Side-chain swaps in a nanobody against the LexA repressor

The target is the LexA repressor from Anaerostipes hadrus, possibly a single domain of it: MLTPRTKDITIEHMNKAYQYIDEVIKERGYAPSVMDITKYLGYASKSSTHRILRMMEDEGMIILPKRNEGKIVIAKKDVKITKNGLEPNDKKV

The starting nanobody, numbered sequentially rather than by an antibody scheme, is: QVQLQESGGGLVQPGGSLRLSCAASGSISFIFRMGWYRQAPGKQREQVATITRGGKIKYADSVKGRFTISRDNAKNTVYLQMNSLKPEDTAVYYCNAFSLGGGNRLEKSWGQGTQVTVSS

Computed backbone of the complex, before any changes:
């Protein structure tokens, strides 16, 4: 059974990763690697990073790359949700 | 700092319909996901339906085809249309949100719950 502190640490790391990925994309024009994120979060292995990235995707924070297409995409504030699904505020995605 | 307010619960006969609403208020920077969970007496809380800002929807197998989740981003509101209700759907329904609140910190927020009772 996980303690409340364990859950808080996971959410903190999700927040750190989100802010880091967003900032790297703004600075470089492309997302950081899984290894970059692993080092930034202080994880010992990429498998911990993959787990947290999957959790972030499940929460709608990021869009993970499809097999063989390697970009993480940050969820944007400028989309709207309608009865028929997601629509961008300007052009369709 | 995000507050969630549910409405729309009540007593209904089997086969009937109800529409739940949940409005988010307070210091909200961005809401990534909203959804509905339920807890029946003697059971663990279970996920019913979730919808991300990107439009990704998930349903519990037990409600697929009967329940529809939707979201009004302008009102920060999520809806659950519940059709073909069964006695097994009787539970307290909780709204949940995963968001950036005030100060750009991630938080999970829960509403107080609304009772749905399906009985003959």
């Amino acid at each position: 059974m996980l303690t409340p502190r364990t859950k808080d640490i996971t959410i903190e790391h999700m927040n750190k990763a989100y802010q880091y990925i967003d900032e790297v994309i703004k600075e470089r024009g492309y997302a950081p690697s899984v290894m970059d994120i692993t080092k930034y979060l202080g994880y010992a292995s990429k498998s911990s990073t993959h787990r947290i990235l999957r959790m972030m995707e499940d929460e709608g924070m990021i869009i993970l790359p499809k097999r063989n297409e390697g970009k993480i995409v940050i969820a944007k504030k400028d989309v709207k949700i309608t009865k028929n699904g997601l629509e961008p505020n300007d052009k369709k995605v | 700092q995000v507050q969630l307010q549910e409405s729309g619960g009540g007593l209904v006969q089997p086969g009937g319909s109800l529409r739940l609403s949940c409005a988010a208020s307070g210091s909200i920077s961005f809401i990534f996901r909203m959804g509905w969970y339920r807890q029946a007496p003697g059971k663990q809380r279970e996920q019913v339906a979730t919808i991300t800002r990107g439009g990704k929807i998930k349903y519990a197998d037990s409600v697929k085809g009967r329940f529809t989740i939707s979201r009004d981003n302008a009102k920060n509101t999520v809806y659950l249309q519940m059709n073909s209700l069964k006695p097994e759907d009787t539970a307290v329904y909780y709204c949940n949100a995963f968001s950036l609140g005030g100060g750009n910190r991630l938080e999970k927020s829960w509403g107080q719950g609304t009772q749905v009772t399906v009985s003959s």

All structures and binding outcomes here are computational estimates, and none has been measured.

The first round swaps the nanobody's Arg53 to Ile, in CDR2, where the arginine has no consistent contact with the target. The variant is predicted to bind more tightly and becomes the parent sequence. Ile53 only grazes target Gly60, and the salt bridge to target Asp58 passes from nanobody Lys58 to Lys56. The benefit may be indirect, coming from how the loop settles.

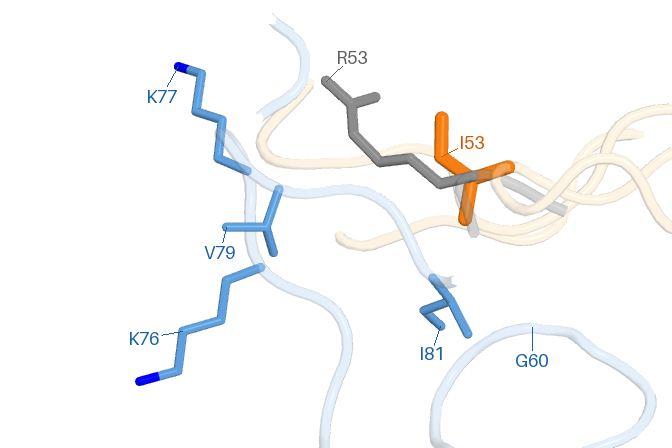
Arg53 to Ile near target Gly60, Lys76 and Lys77, with the old side chain in gray, the new one in orange and target residues in blue. Each close-up shows one of several predicted models, with close polar atoms joined by dashes; a bond that most other predictions lack is treated as absent in the text.

Round two swaps Asn104 to Arg in CDR3. The asparagine makes a backbone hydrogen bond with target Gln19. Predicted binding is about the same, so Asn104 stays. The arginine hydrogen-bonds to target Asn15 and Gln19 and forms a salt bridge with Asp22, but nanobody Leu100 loses its packing against target Tyr18. The polar gains and the lost packing may cancel.

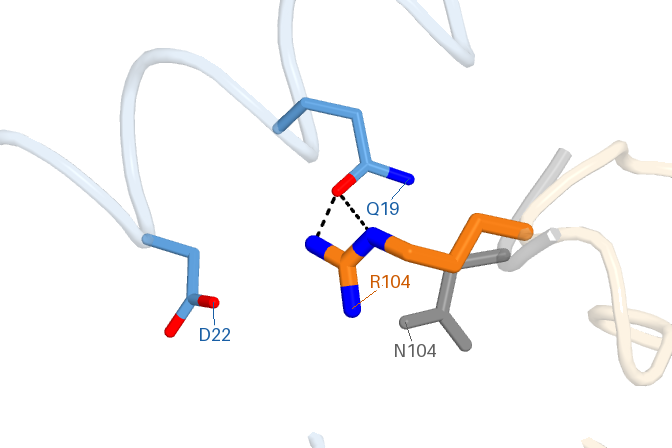
Asn104 to Arg, with target Gln19 and Asp22.

Round three swaps Leu106 to Tyr. This CDR3 leucine rests against target Ile11, Met14, Asn15 and Met61. The calculation strongly disfavors the swap, and it is dropped. No reliable pose emerges, so there are no new contacts to inspect. A rigid ring with a hydroxyl is probably too large and polar for this mostly hydrophobic patch.

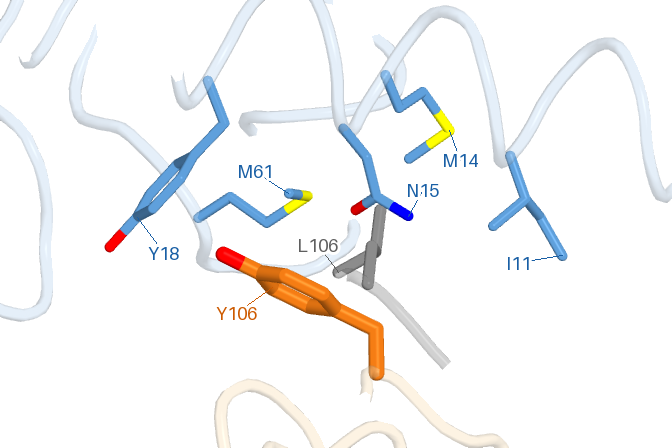
Leu106 to Tyr, with target Ile11, Met14, Asn15, Tyr18 and Met61.

In round four, Phe98 to Tyr alters a CDR3 residue lying against target Ile11, Met14, Glu59 and Met61. The variant is predicted to bind more weakly, and Phe98 remains. Again the complex cannot be modelled with confidence. The only addition is a hydroxyl, which may lack room or a hydrogen-bonding partner.

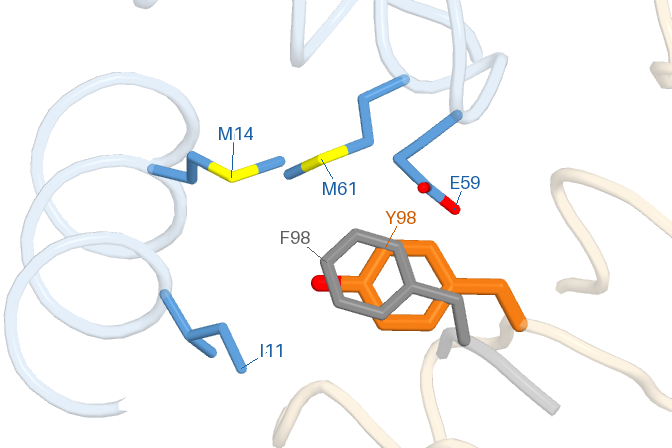
Phe98 to Tyr, with target Ile11, Met14, Glu59 and Met61.

Round five swaps Phe98 to Val, removing the ring from those same neighbors. This too is disfavored by the calculation and set aside, with no dependable pose. Valine is hydrophobic but short, and may not reach the target surface.

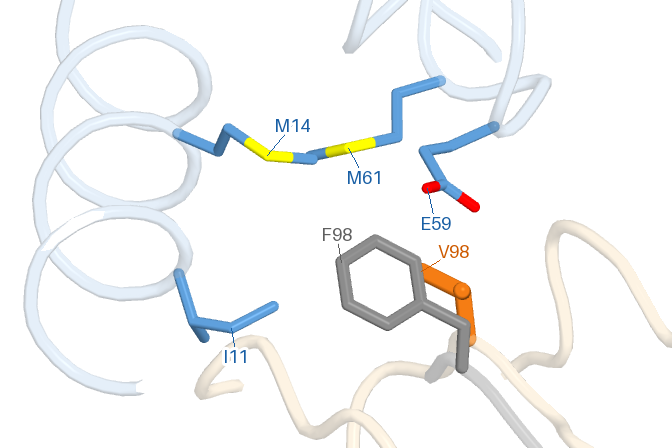
Phe98 to Val, with target Ile11, Met14, Glu59 and Met61.

Round six swaps Leu100 to Val, at the CDR3 position that packs against target Tyr18. Predicted binding is weaker, so the parent sequence keeps leucine. Val100 has no lasting contact, while nanobody Leu106 loses target Met14 and Asn104 loses its bond to target Gln19. Salt bridges appear from nanobody Lys58 and Lys108 to target Asp58 and Glu59, respectively, but apparently cannot make up for the looser CDR3.

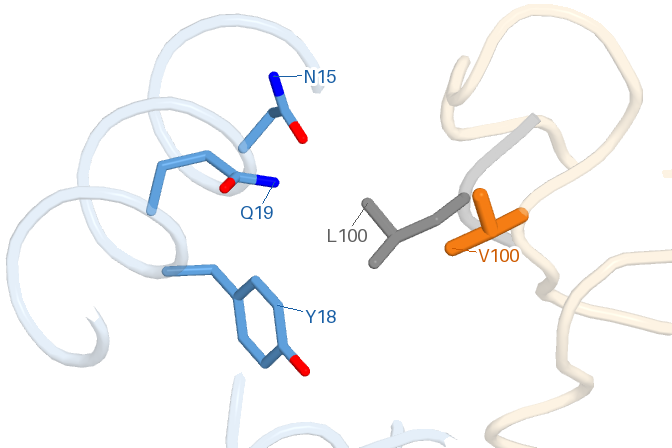
Leu100 to Val, with target Asn15, Tyr18 and Gln19.

Round seven swaps Phe30 to Ile in CDR1, where the ring lies against target Ala75, Lys76 and Lys77. The calculation favors it, and it joins the parent sequence. Ile30 keeps the lysines but gives up Ala75. Nanobody Asn104 now packs against target Gln19 and moves its backbone hydrogen bond to Asn15. A compact hydrophobic group may suit the lysines' hydrocarbon stems, though the contacts alone do not explain the gain.

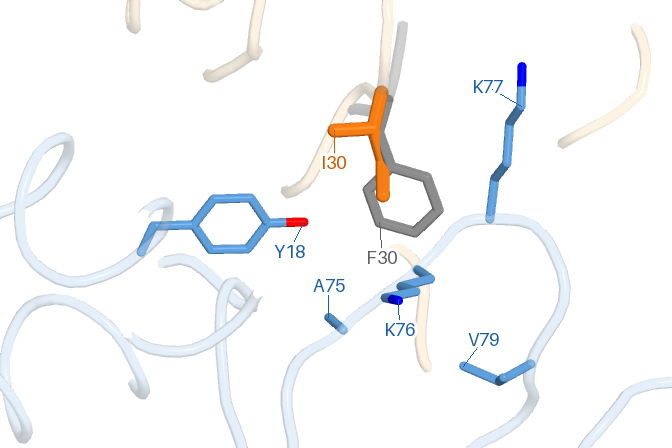
Phe30 to Ile, with target Tyr18, Ala75, Lys76 and Lys77.

Round eight combines Phe32 to Asn, Lys56 to Asn and Arg105 to His. Phe32, in CDR1, packs against target Tyr18, Gly60 and Met61, whereas Lys56 only brushes target Asp58 and Arg105, in CDR3, only brushes target Asn15. The variant is predicted to bind far more weakly and is discarded. It has no trustworthy pose. Losing the well-packed ring is a plausible cause, but the swaps cannot be separated.

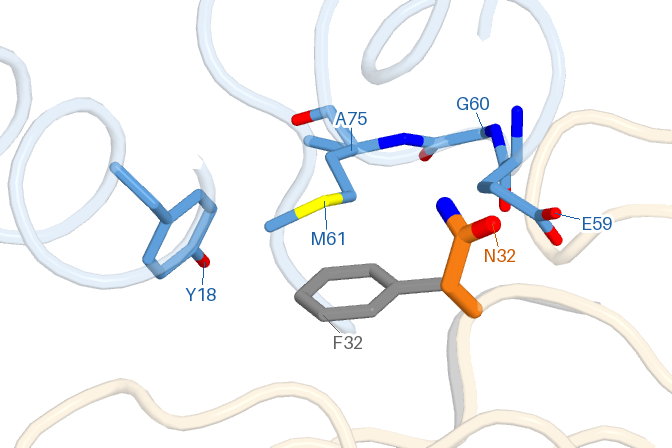
Phe32 to Asn, with the variant laid onto the parent's pose near target Tyr18, Gly60 and Met61.

Round nine swaps Phe98 to Leu, with the ring now touching target Met14, Glu59 and Met61. The variant is predicted to bind more tightly and is carried forward. Leu98 retains Glu59 and Met61, nanobody Leu106 gains a backbone hydrogen bond to target Asn15, and Asn104 returns to its earlier bond with target Gln19. Alongside tyrosine and valine, this suggests a site that wants a nonpolar group longer than valine but less bulky than a ring.

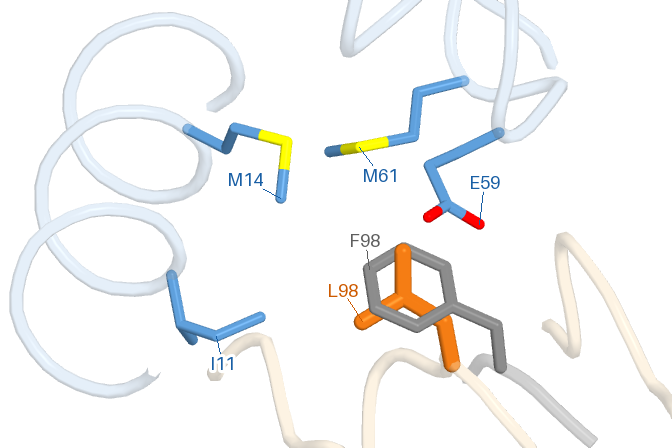
Phe98 to Leu, with target Ile11, Met14, Glu59 and Met61.

Round ten combines Arg33 to Ser, Arg105 to Asn and Lys108 to Tyr. Arg33, in CDR1, packs against target Glu59 and forms a salt bridge with it. In CDR3, Arg105 grazes target Asn15 and Lys108 rests on target Ile11. The set is favored by the calculation, and all three swaps enter the parent sequence. Ser33 still packs against Glu59 and hydrogen-bonds to it, while Asn105 remains peripheral. Tyr108 spreads across target Leu2, Thr3 and Ile11, and framework Trp110 of the nanobody meets target Pro4. Asn104 shifts its bond back to Asn15, which Leu106 no longer hydrogen-bonds. Wider packing on the target's N-terminal stretch may help, but no swap can be credited alone.

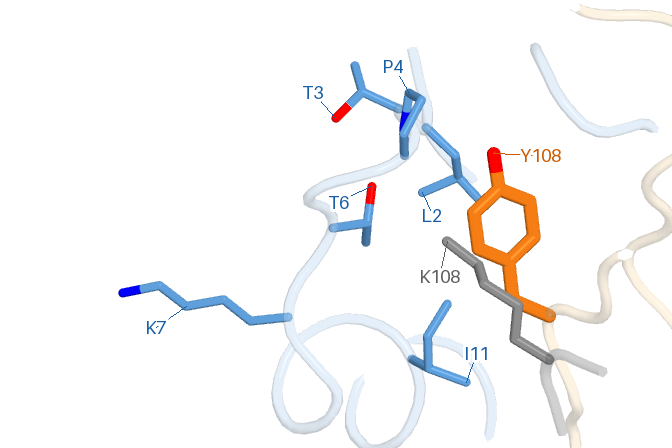
Lys108 to Tyr, with target Leu2, Thr3, Pro4 and Ile11.

Round eleven combines Phe32 to Gly, Thr52 to Ile and Lys58 to Ser. Phe32 covers target Tyr18, Gly60, Met61 and Ala75. In CDR2, Thr52 sits against target Glu59 and Gly60, and Lys58 lightly touches target Asp58. Predicted binding is much weaker, and the set is rejected. The model finds no convincing pose. Glycine presumably leaves a gap where the ring was, although the other swaps may contribute.

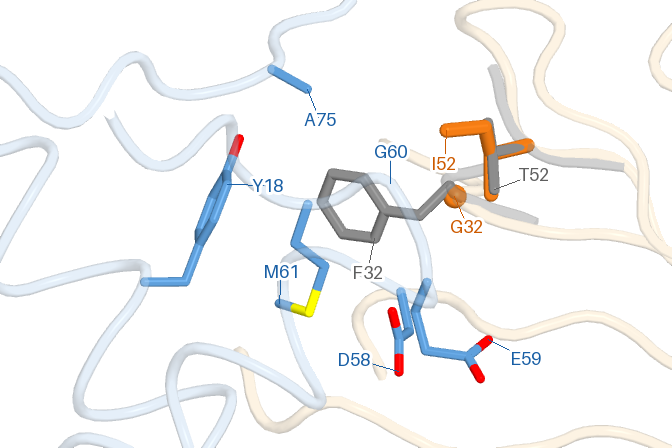
Phe32 to Gly and Thr52 to Ile, with the variant laid onto the parent's pose near target Tyr18, Glu59, Gly60 and Met61.

Round twelve swaps Ile30 to Glu. In the current parent sequence, the isoleucine packs against target Ala75, Lys76 and Lys77. The calculation disfavors the swap, so Ile30 stays. Glu30 makes only glancing contact with the lysines and no salt bridge. Nanobody Phe32 loses target Ala75, though Ile53 gains target Lys77. Despite its positive charge, this patch seems to reward nonpolar packing over an opposite charge.

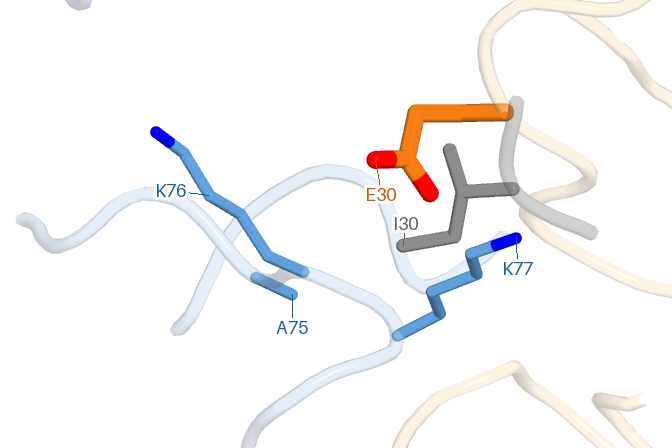
Ile30 to Glu, with target Ala75, Lys76 and Lys77.

Round thirteen swaps Leu98 to Met, where the leucine now touches target Leu2, Glu59 and Met61. The variant is predicted to bind more weakly and is not kept. Met98 holds only Glu59, and the backbone hydrogen bonds of nanobody Asn104 and Leu106 rearrange. Shape seems to matter as well as size, with leucine's branched tip filling the site better than a flexible, unbranched chain.

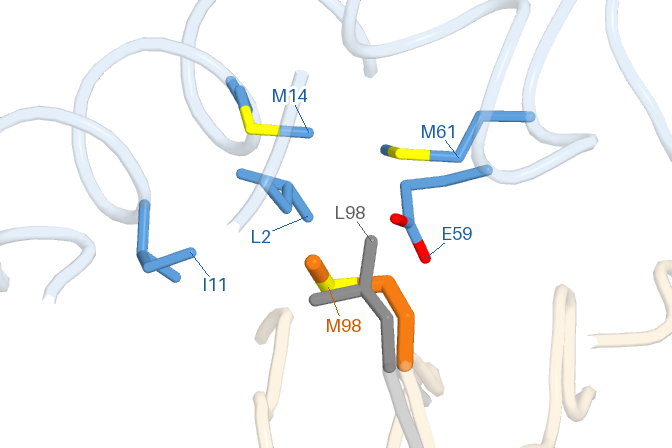
Leu98 to Met, with target Leu2, Glu59 and Met61.

In round fourteen, Ser33 to Asp replaces the residue that hydrogen-bonds to and packs against target Glu59. It is heavily disfavored by the calculation, and Ser33 is retained. No credible pose is found. Arginine and serine can both donate a hydrogen bond to Glu59, whereas aspartate probably repels it and neighboring Asp58.

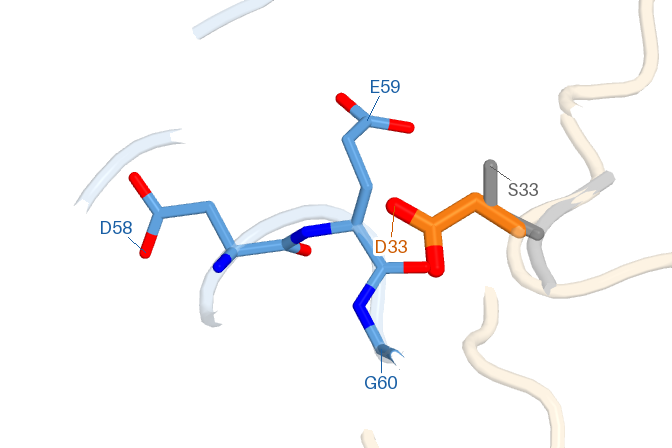
Ser33 to Asp, with the variant laid onto the parent's pose near target Asp58, Glu59 and Gly60.

Round fifteen swaps Ser29 to Asn, at a CDR1 position that just reaches target Lys77. Predicted binding is essentially unchanged, and the parent sequence stands. Asn29 is equally marginal, and nanobody Asn104 loses its packing against target Gln19. This edge position probably contributes little with either small polar residue.

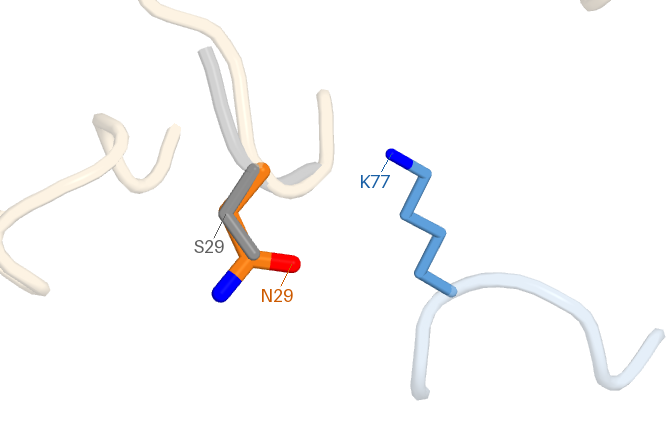
Ser29 to Asn, with target Lys77.

Round sixteen swaps Thr52 to Lys, where the threonine sits against target Glu59 and Gly60. The variant is predicted to bind much more weakly and is dropped. Lys52 touches only Glu59, and the nanobody shifts on the target. Its Phe32 leaves Gly60, its Ser33 stops packing against Glu59, and its Lys56 loses the salt bridge to Asp58. A positive charge might suit these acidic neighbors, but the long chain probably does not fit.

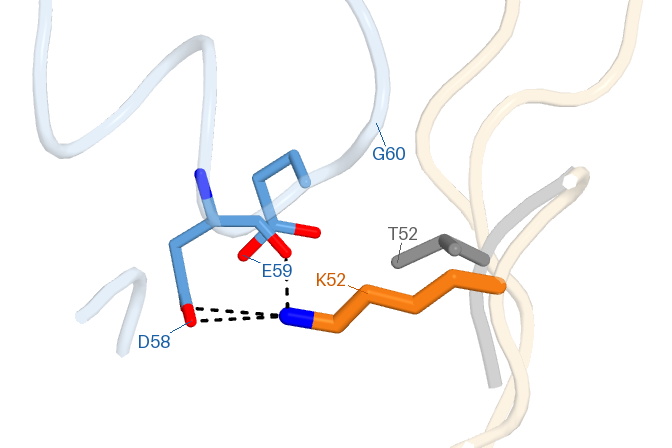
Thr52 to Lys, with target Asp58, Glu59 and Gly60.

The best design overall carries Phe30 to Ile, Arg33 to Ser, Arg53 to Ile, Phe98 to Leu, Arg105 to Asn and Lys108 to Tyr. It is predicted to bind far more tightly than the starting nanobody, with a confidently modelled interface. Its sequence is: QVQLQESGGGLVQPGGSLRLSCAASGSISIIFSMGWYRQAPGKQREQVATITIGGKIKYADSVKGRFTISRDNAKNTVYLQMNSLKPEDTAVYYCNALSLGGGNNLEYSWGQGTQVTVSS

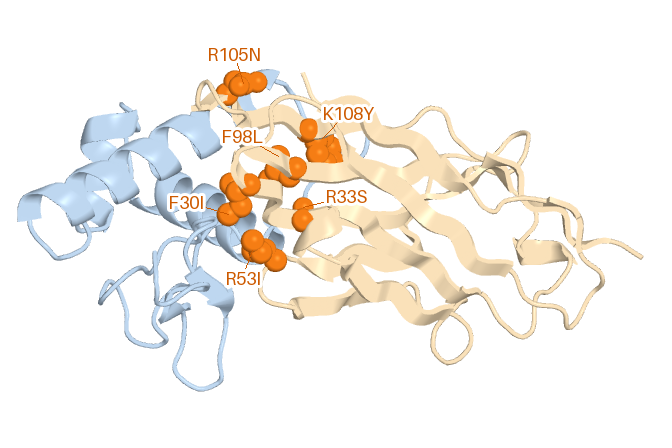
The final complex, with the target in pale blue, the nanobody in pale orange and side chains that differ from the start as orange spheres.

For this target, the predictions favor well-fitted hydrophobic side chains at the center of the interface. Leucine is the preferred residue among those tried at nanobody positions 98, 100 and 106, which together cover target Leu2, Ile11, Met14, Tyr18 and Met61. Isoleucine suits position 30, against target Ala75, Lys76 and Lys77. Phe32 appears worth keeping, although it is only ever replaced in combination. The favored design also lays Tyr108 on the target's N-terminal stretch, with framework Tyr37, Arg45 and Trp110 around target Pro4.

Beside target Asp58, Glu59 and Gly60, the predictions favor a hydrogen-bond donor at nanobody position 33, a compact threonine at 52 and isoleucine over arginine at 53, with Lys56 supplying a salt bridge. They disfavor acids at 30 and 33, lysine at 52, tyrosine at 98 and 106, valine at 98 and 100, and methionine at 98. An added salt bridge is not expected to pay when it costs close packing.